Q: What surface does this minibinder cover on its target, a toxin from Idiomarinaceae?

The target sequence is MRIKISPLAKNDIKAIARYTEQRWGRSKRQSYLKALDSRIMQLADFPESGVACDEILPNYRKLSFNQHLIFYRRLNVESLLIVRILHQSMDVKL

The starting binder is DDEEEFFEKILDMLMELIQKIKKLKEEMKKGKSSEEVRKLLREIKRMIKELFEQLERTDMSPEEKRAYKAALKKLAKRFRELKRELSQ

This is the structural model for those sequences.
Amino acid sequence: MRIKISPLAKNDIKAIARYTEQRWGRSKRQSYLKALDSRIMQLADFPESGVACDEILPNYRKLSFNQHLIFYRRLNVESLLIVRILHQSMDVKL
Amino acid sequence: DDEEEFFEKILDMLMELIQKIKKLKEEMKKGKSSEEVRKLLREIKRMIKELFEQLERTDMSPEEKRAYKAALKKLAKRFRELKRELSQ
């Protein structure tokens, strides 16, 4: 399974990097982003590890990582699309 | 790709709608006739209409279109339930 990261998700990662550095410094930012990247790459082997959101977001899954949610869906038979990476306050629960 | 942009757009629209419905519920606890409640009612109604219109214009499989419409109907039902609470 290949991982594709959408343009908006790339911008989300940049925003997370800026916030993390401003809040906790450069060392914490580096370790956080490395761990985030590692968690995203694990989806290549375990595409079903996120929780299905079908009731509200058909064919999407969300995966928790610390204080963020990784929203992704299958793009085609060979790839997953990381669509957004948002703070957990943006969760799609009703 | 155009498919990627569509999924970004539909996700963003649905997430915004969900957040507005959550905010409506919170504001109703503060006062059912507040200006913020009235603003949210208008915004949510507009957003639901726009989402249904967007789904009709999108070239997607009938099966996926039905799934998105069903999800949007659930959100519209939640919105109606909140509106009913305002009359109590």

A: It covers a largely hydrophobic patch of strands and loops, including target Leu57, Tyr60, Phe71 and Val83, with Arg73 and Arg84 alongside. The binder meets it with helices 1 and 3. All structures and binding outcomes here are computed, not measured.

Q: What would you expect from p.Phe7Gly + p.Lys22Gln in the binder?

A: In helix 1, Phe7 rests on target Arg73 and Leu75, and its backbone hydrogen-bonds to Tyr60. Binder Lys22 bonds to the target backbone at Asp91 and Lys93. Expect weaker binding, with no reliable placement on the target. Glycine probably costs both packing and helix stability, though either change could be responsible.

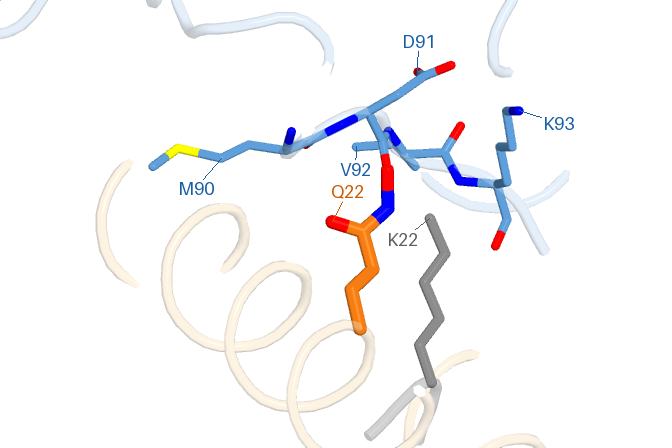
Close-up of p.Lys22Gln with target Asp91 and Lys93, the old side chain in gray, the new in orange and target residues in blue. Here and below, any dashes link polar atoms that lie close in one sampled model; a bond that most other predictions lack is treated as absent in the text.

Q: What is the expected outcome of p.Lys22Glu alone, relative to the starting design?

A: This replaces the same backbone-bonding lysine, and predicted binding is impaired. The mutant's position is uncertain, but glutamate cannot donate hydrogen bonds to backbone carbonyls as lysine does, which may explain it.

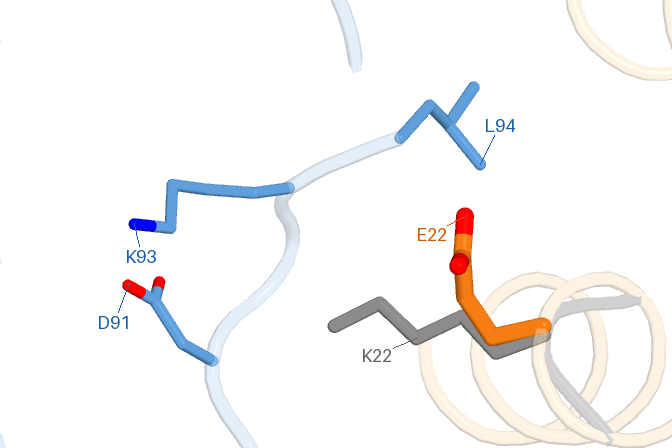
The p.Lys22Glu change laid onto the earlier pose, with target Asp91, Lys93 and Leu94.

Q: Suppose I say p.Tyr68Phe + p.Leu75Pro would impair recognition. True?

A: In binder helix 3, Tyr68 touches target Pro58, and Leu75 touches target Leu94. True, predicted recognition is severely impaired, and no dependable pose emerges. Proline disrupting the helix is a likelier cause than the missing hydroxyl, but the changes are not separated.

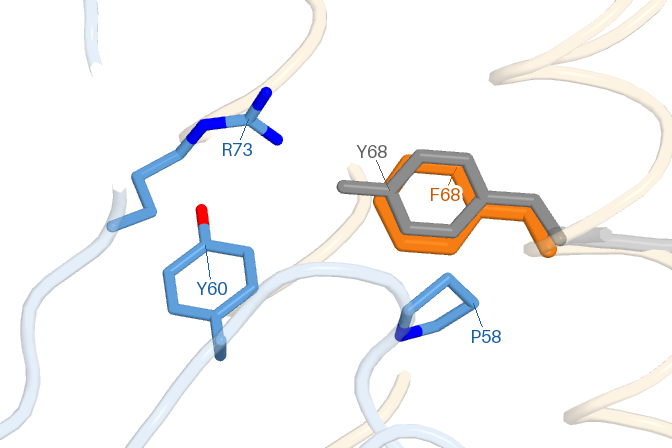
The p.Tyr68Phe change laid onto the earlier pose, with target Pro58, Tyr60 and Arg73.

Q: Is the p.Glu8Ser + p.Glu64Gln mutant predicted to bind more tightly than the start?

A: Glu8 hydrogen-bonds to target Ser6 and lies against Pro7 and Leu8, while binder Glu64 forms a salt bridge with target Arg73. No, modelled binding is weaker, and the docking is unclear. Serine has less reach and glutamine has no charge, so either could loosen the interface.

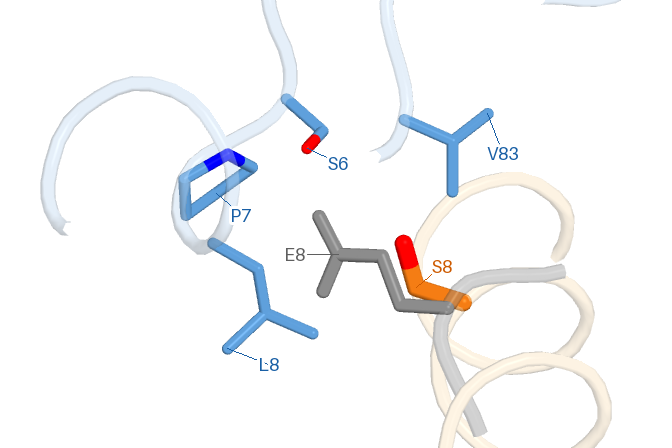
The p.Glu8Ser change with target Ser6, Pro7 and Leu8.

Q: What would you expect if p.Phe7Gly + p.Met15Leu + p.Lys22Gln were applied?

A: This repeats the earlier pair and also replaces Met15, which sits against target Phe71 and Val92. Expect weaker binding than the start, again without a trustworthy pose. Leucine does not rescue the pair, and its own effect remains unknown.

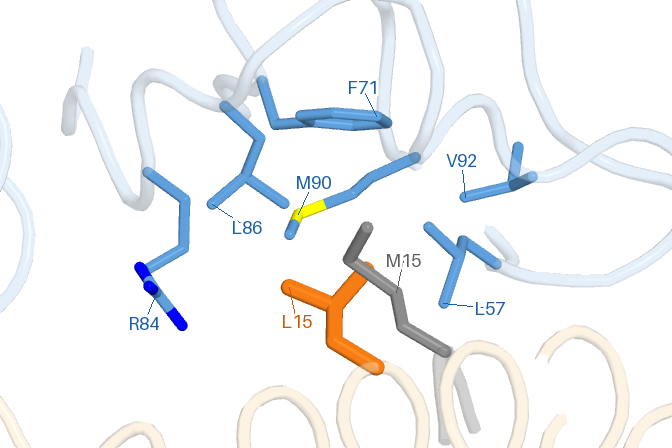
The p.Met15Leu change with target Phe71, Met90 and Val92.

Q: How is p.Ala71Val + p.Lys74Pro expected to compare with the start?

A: In helix 3, Ala71 contacts target Ile56 and Pro58, and Lys74 contacts target Glu55. Binding is predicted to be greatly impaired, leaving the start as the best design so far. The new contacts are unresolved. Proline may again distort the helix, and valine may crowd the target loop.

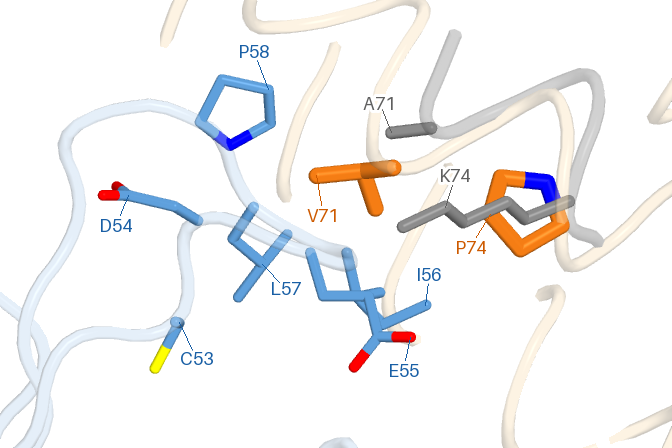
The p.Ala71Val + p.Lys74Pro changes laid onto the earlier pose, with target Glu55, Ile56 and Pro58.

Q: Is it true that p.Leu11Phe would impair recognition?

A: Leu11, in helix 1, nestles among target Leu57, Tyr60, Val83 and Arg84. Not true; predicted recognition improves, and the change is kept. Phenylalanine retains those neighbours and also reaches target Phe71 and Leu86, suggesting that the larger ring fills this hydrophobic site better. Binder Lys22 meanwhile trades its backbone partner Lys93 for target Ser89 and touches Leu94.

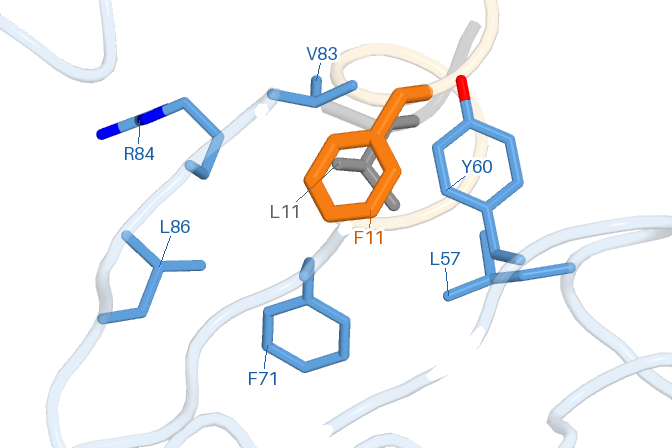
The p.Leu11Phe change with target Leu57, Tyr60, Phe71, Val83, Arg84 and Leu86.

Q: Is p.Ala67Ser + p.Tyr68Thr + p.Glu81Lys expected to bind more tightly than the best design so far?

A: All lie in helix 3, where Ala67 and Tyr68 touch target Pro58 and Glu81 has no lasting target contact. Yes, it is predicted to bind more tightly, and all three carry forward. Ser67 stays on target Pro58, Thr68 only grazes it, and Lys81 finds no steady partner. Binder Glu64 gains a hydrogen bond to target Asn59, and binder Ile18 reaches target Leu57. The helices may settle differently, but no single change can take the credit.

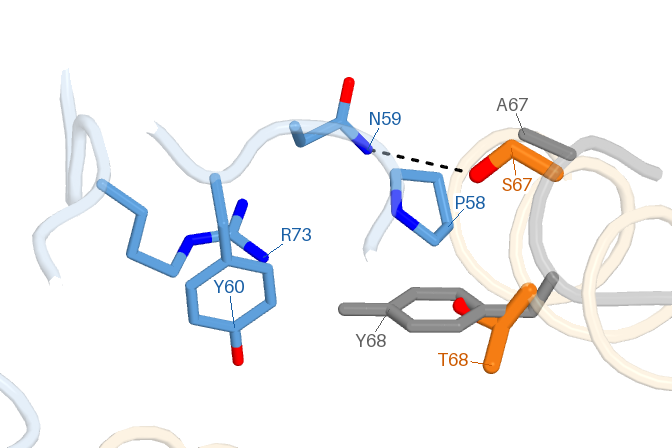
The p.Ala67Ser + p.Tyr68Thr changes with target Pro58, Asn59 and Tyr60.

Q: What would you expect from p.Phe11Tyr on that design?

A: Phe11 is surrounded by target Leu57, Tyr60, Phe71, Val83 and Arg84. Expect much weaker binding, with no convincing placement. Only a hydroxyl is added, so the site probably lacks either room or a hydrogen-bond partner for it.

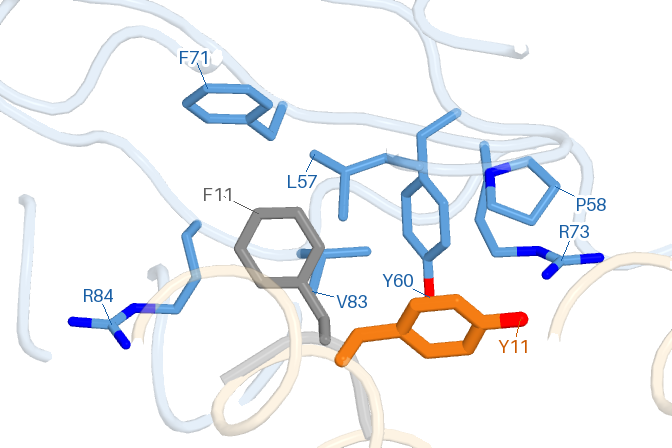
The p.Phe11Tyr change laid onto the earlier pose, with target Leu57, Tyr60, Phe71 and Val83.

Q: Give the expected outcome of p.Glu8Phe + p.Ile18Val + p.Arg78His against the best design so far.

A: Glu8 bonds to target Ser6 and touches Leu8. Binder Ile18 contacts target Ile56, Leu57, Val92 and Leu94, and binder Arg78 also meets Leu94. Predicted binding is impaired. Phe8 spreads over target Ser6, Pro7, Leu8 and Leu81 without the hydrogen bond, Val18 loses target Ile56 and Leu57, and His78 keeps target Leu94. The lost bond or the smaller side chain at 18 may outweigh the added packing.

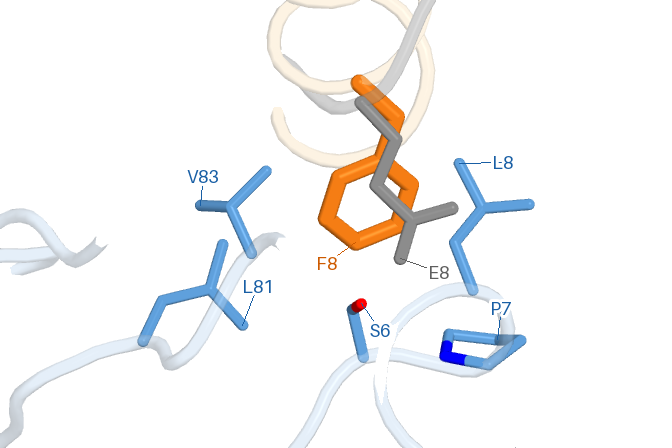
The p.Glu8Phe change with target Ser6, Pro7, Leu8 and Leu81.

Q: True or not: p.Ile18Tyr would impair recognition?

A: Ile18, in helix 1, lies against target loop residues Ile56, Leu57, Val92 and Leu94. Not true; modelled recognition improves, and tyrosine stays. It keeps target Ile56 and Val92 and hydrogen-bonds to the Lys93 backbone, as binder Arg78 now does too. Combining packing with a polar anchor apparently outweighs binder Met15 losing target Leu86, and binder Lys22 losing target Asp91 and Leu94.

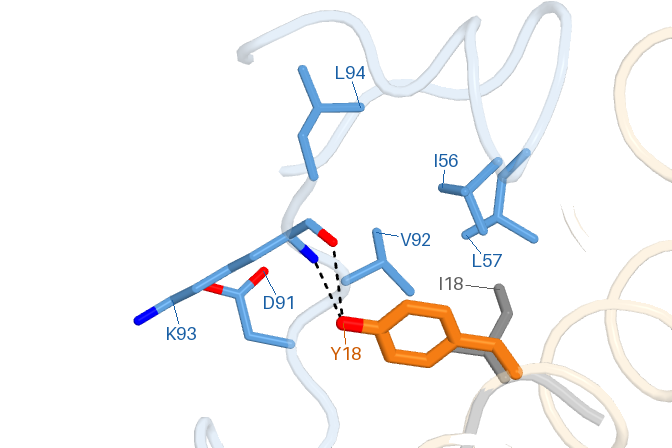
The p.Ile18Tyr change with target Ile56, Val92 and Lys93.

Q: Is p.Glu4Met + p.Phe11Tyr predicted to bind more tightly than that design?

A: Glu4 forms a salt bridge with target Lys4 and touches target Leu75 and Leu81, while Phe11 fills the hydrophobic site. No, predicted binding is far weaker. Met4 lies against target Lys4 and Leu81 without the bridge. Tyr11 loses target Leu86, and binder Met15 and Gln19 let go of target Met90. Given its effect alone, tyrosine is the main suspect.

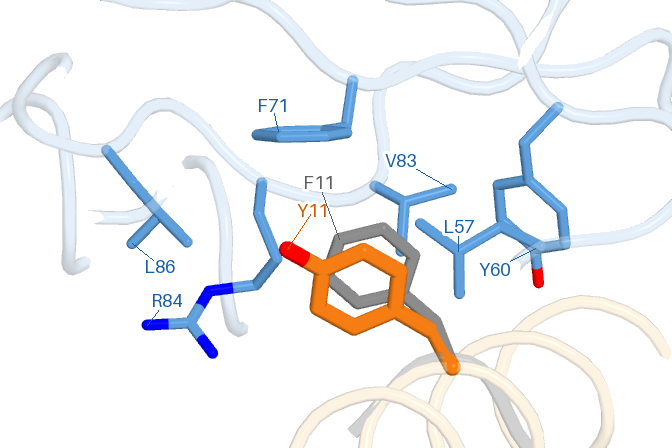
The p.Phe11Tyr change with target Tyr60, Phe71, Val83 and Leu86.

Q: What would you expect with p.Glu3Gln + p.Phe11Arg?

A: Glu3 leans on target Leu75, and Phe11 occupies the site around target Phe71 and Val83. Expect far weaker binding, with the pose left in doubt. Burying a positive charge near target Arg84 is probably costly, although the glutamine's share is unknown.

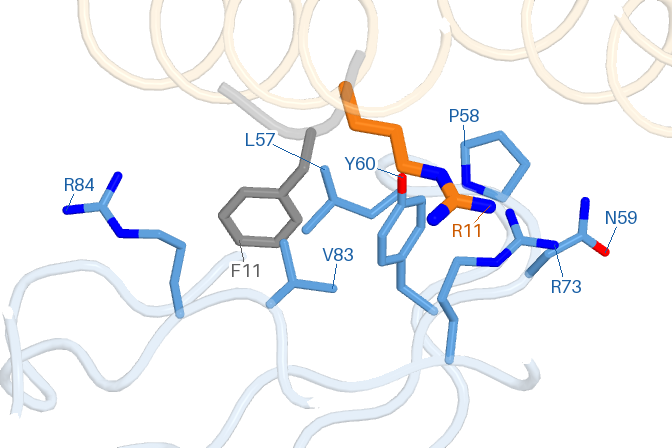
The p.Phe11Arg change laid onto the earlier pose, with target Leu57, Tyr60, Arg73 and Arg84.

Q: How should p.Met15Leu + p.Ser67Glu fare relative to the best design so far?

A: Met15 contacts target Phe71, Met90 and Val92, and Ser67 touches target Pro58. Binding is expected to be impaired. Leu15 keeps only target Met90, while Glu67 keeps target Pro58 and adds a hydrogen bond to Asn59. Binder Lys74 loses a salt bridge to target Glu55, and binder Arg78 its bond to target Lys93. Branched leucine may lack methionine's reach, but glutamate could also contribute.

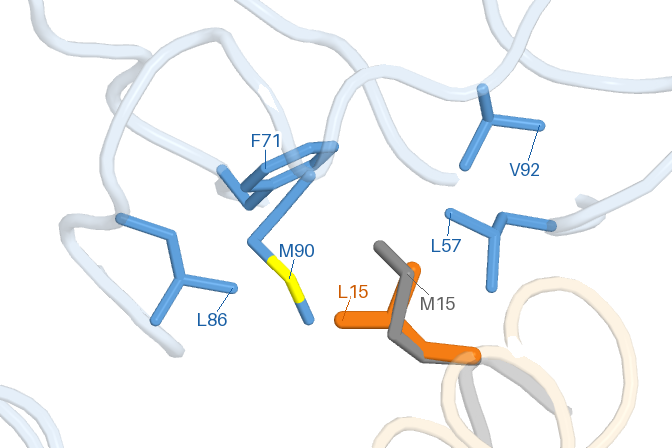
The p.Met15Leu change with target Phe71, Leu86, Met90 and Val92.

Q: Would it be true to say p.Glu64Asp impairs recognition?

A: Glu64, in helix 3, hydrogen-bonds to target Asn59 and pairs with Arg73. True, predicted recognition is impaired. Aspartate only brushes those residues. It has the same charge but is one carbon shorter, so reach seems to matter.

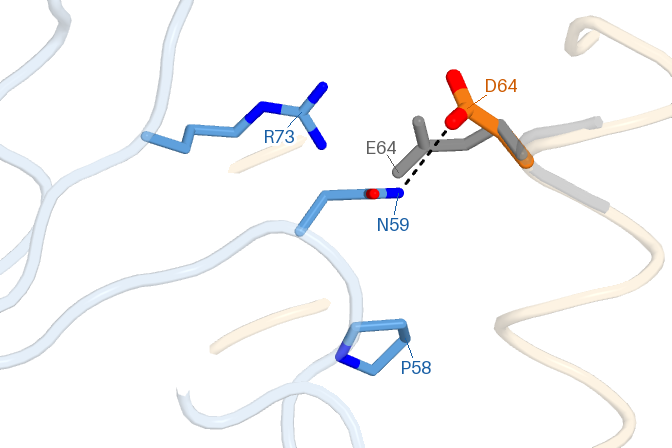
The p.Glu64Asp change with target Pro58, Asn59 and Arg73.

Q: Is p.Glu4Ile + p.Lys23Leu predicted to bind more tightly than the best design so far?

A: In helix 1, Glu4 pairs with target Lys4 and touches Leu75 and Leu81, while Lys23 makes no consistent target contact. Yes, predicted binding is tighter, and both changes are kept. Ile4 gives up the bridge and sits on target Ser6, Leu75 and Leu81, and Leu23 remains without a steady partner. Binder Phe7 gains target Leu81, and binder Glu8 bonds to the target Leu8 backbone, though binder Lys74 and Arg78 lose their links to target Glu55 and Lys93. Snugger hydrophobic packing is plausible, but Leu23 may help indirectly.

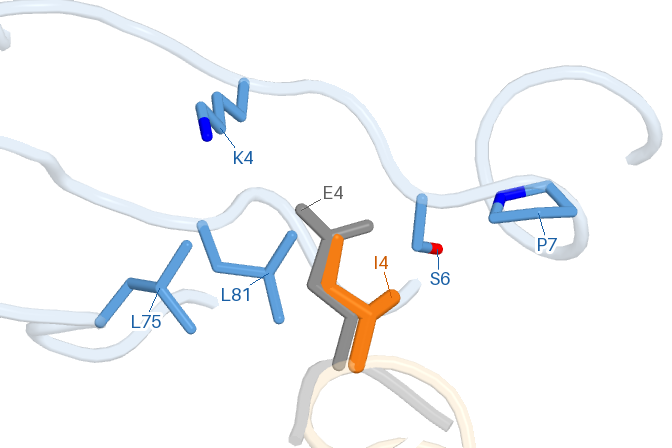
The p.Glu4Ile change with target Lys4, Ser6, Leu75 and Leu81.

Q: Which design comes out best overall?

A: That one, which carries p.Glu4Ile + p.Leu11Phe + p.Ile18Tyr + p.Lys23Leu + p.Ala67Ser + p.Tyr68Thr + p.Glu81Lys. It is predicted to bind far better than the start, with a confidently modelled interface.

Its sequence is DDEIEFFEKIFDMLMELYQKIKLLKEEMKKGKSSEEVRKLLREIKRMIKELFEQLERTDMSPEEKRSTKAALKKLAKRFRKLKRELSQ

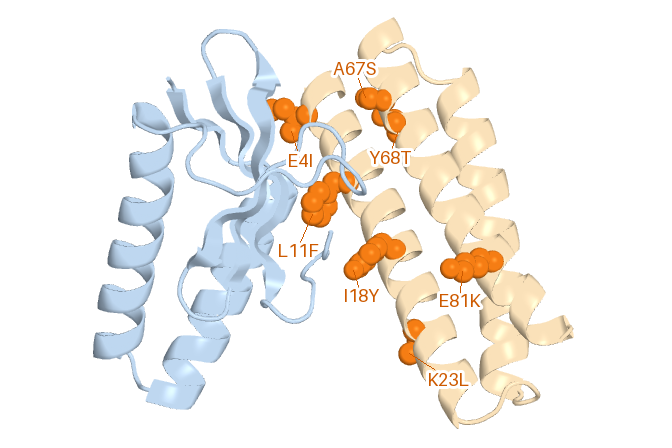
The whole final complex, with the target pale blue, the binder pale orange and side chains that differ from the start as orange spheres.

Q: So what does this target want from a binder?

A: The predictions favor a helix 1 with phenylalanine at 11 to fill the hydrophobic site, and tyrosine at 18 to pack against the target loops and bond to their backbone. On helix 3, they favor glutamate at 64, long enough to reach target Asn59 and Arg73. Each of these preferences rests on a change made alone.

With less certainty, since the changes come in groups, they favor binder Ile4, Phe7 and Met15 for hydrophobic packing, Glu8 for hydrogen bonding, and small polar residues at 67 and 68. They disfavor a hydroxyl or positive charge at 11, a shorter acid at 64, glutamate at 22 in the starting design, and probably glycine or proline within the contacting helices.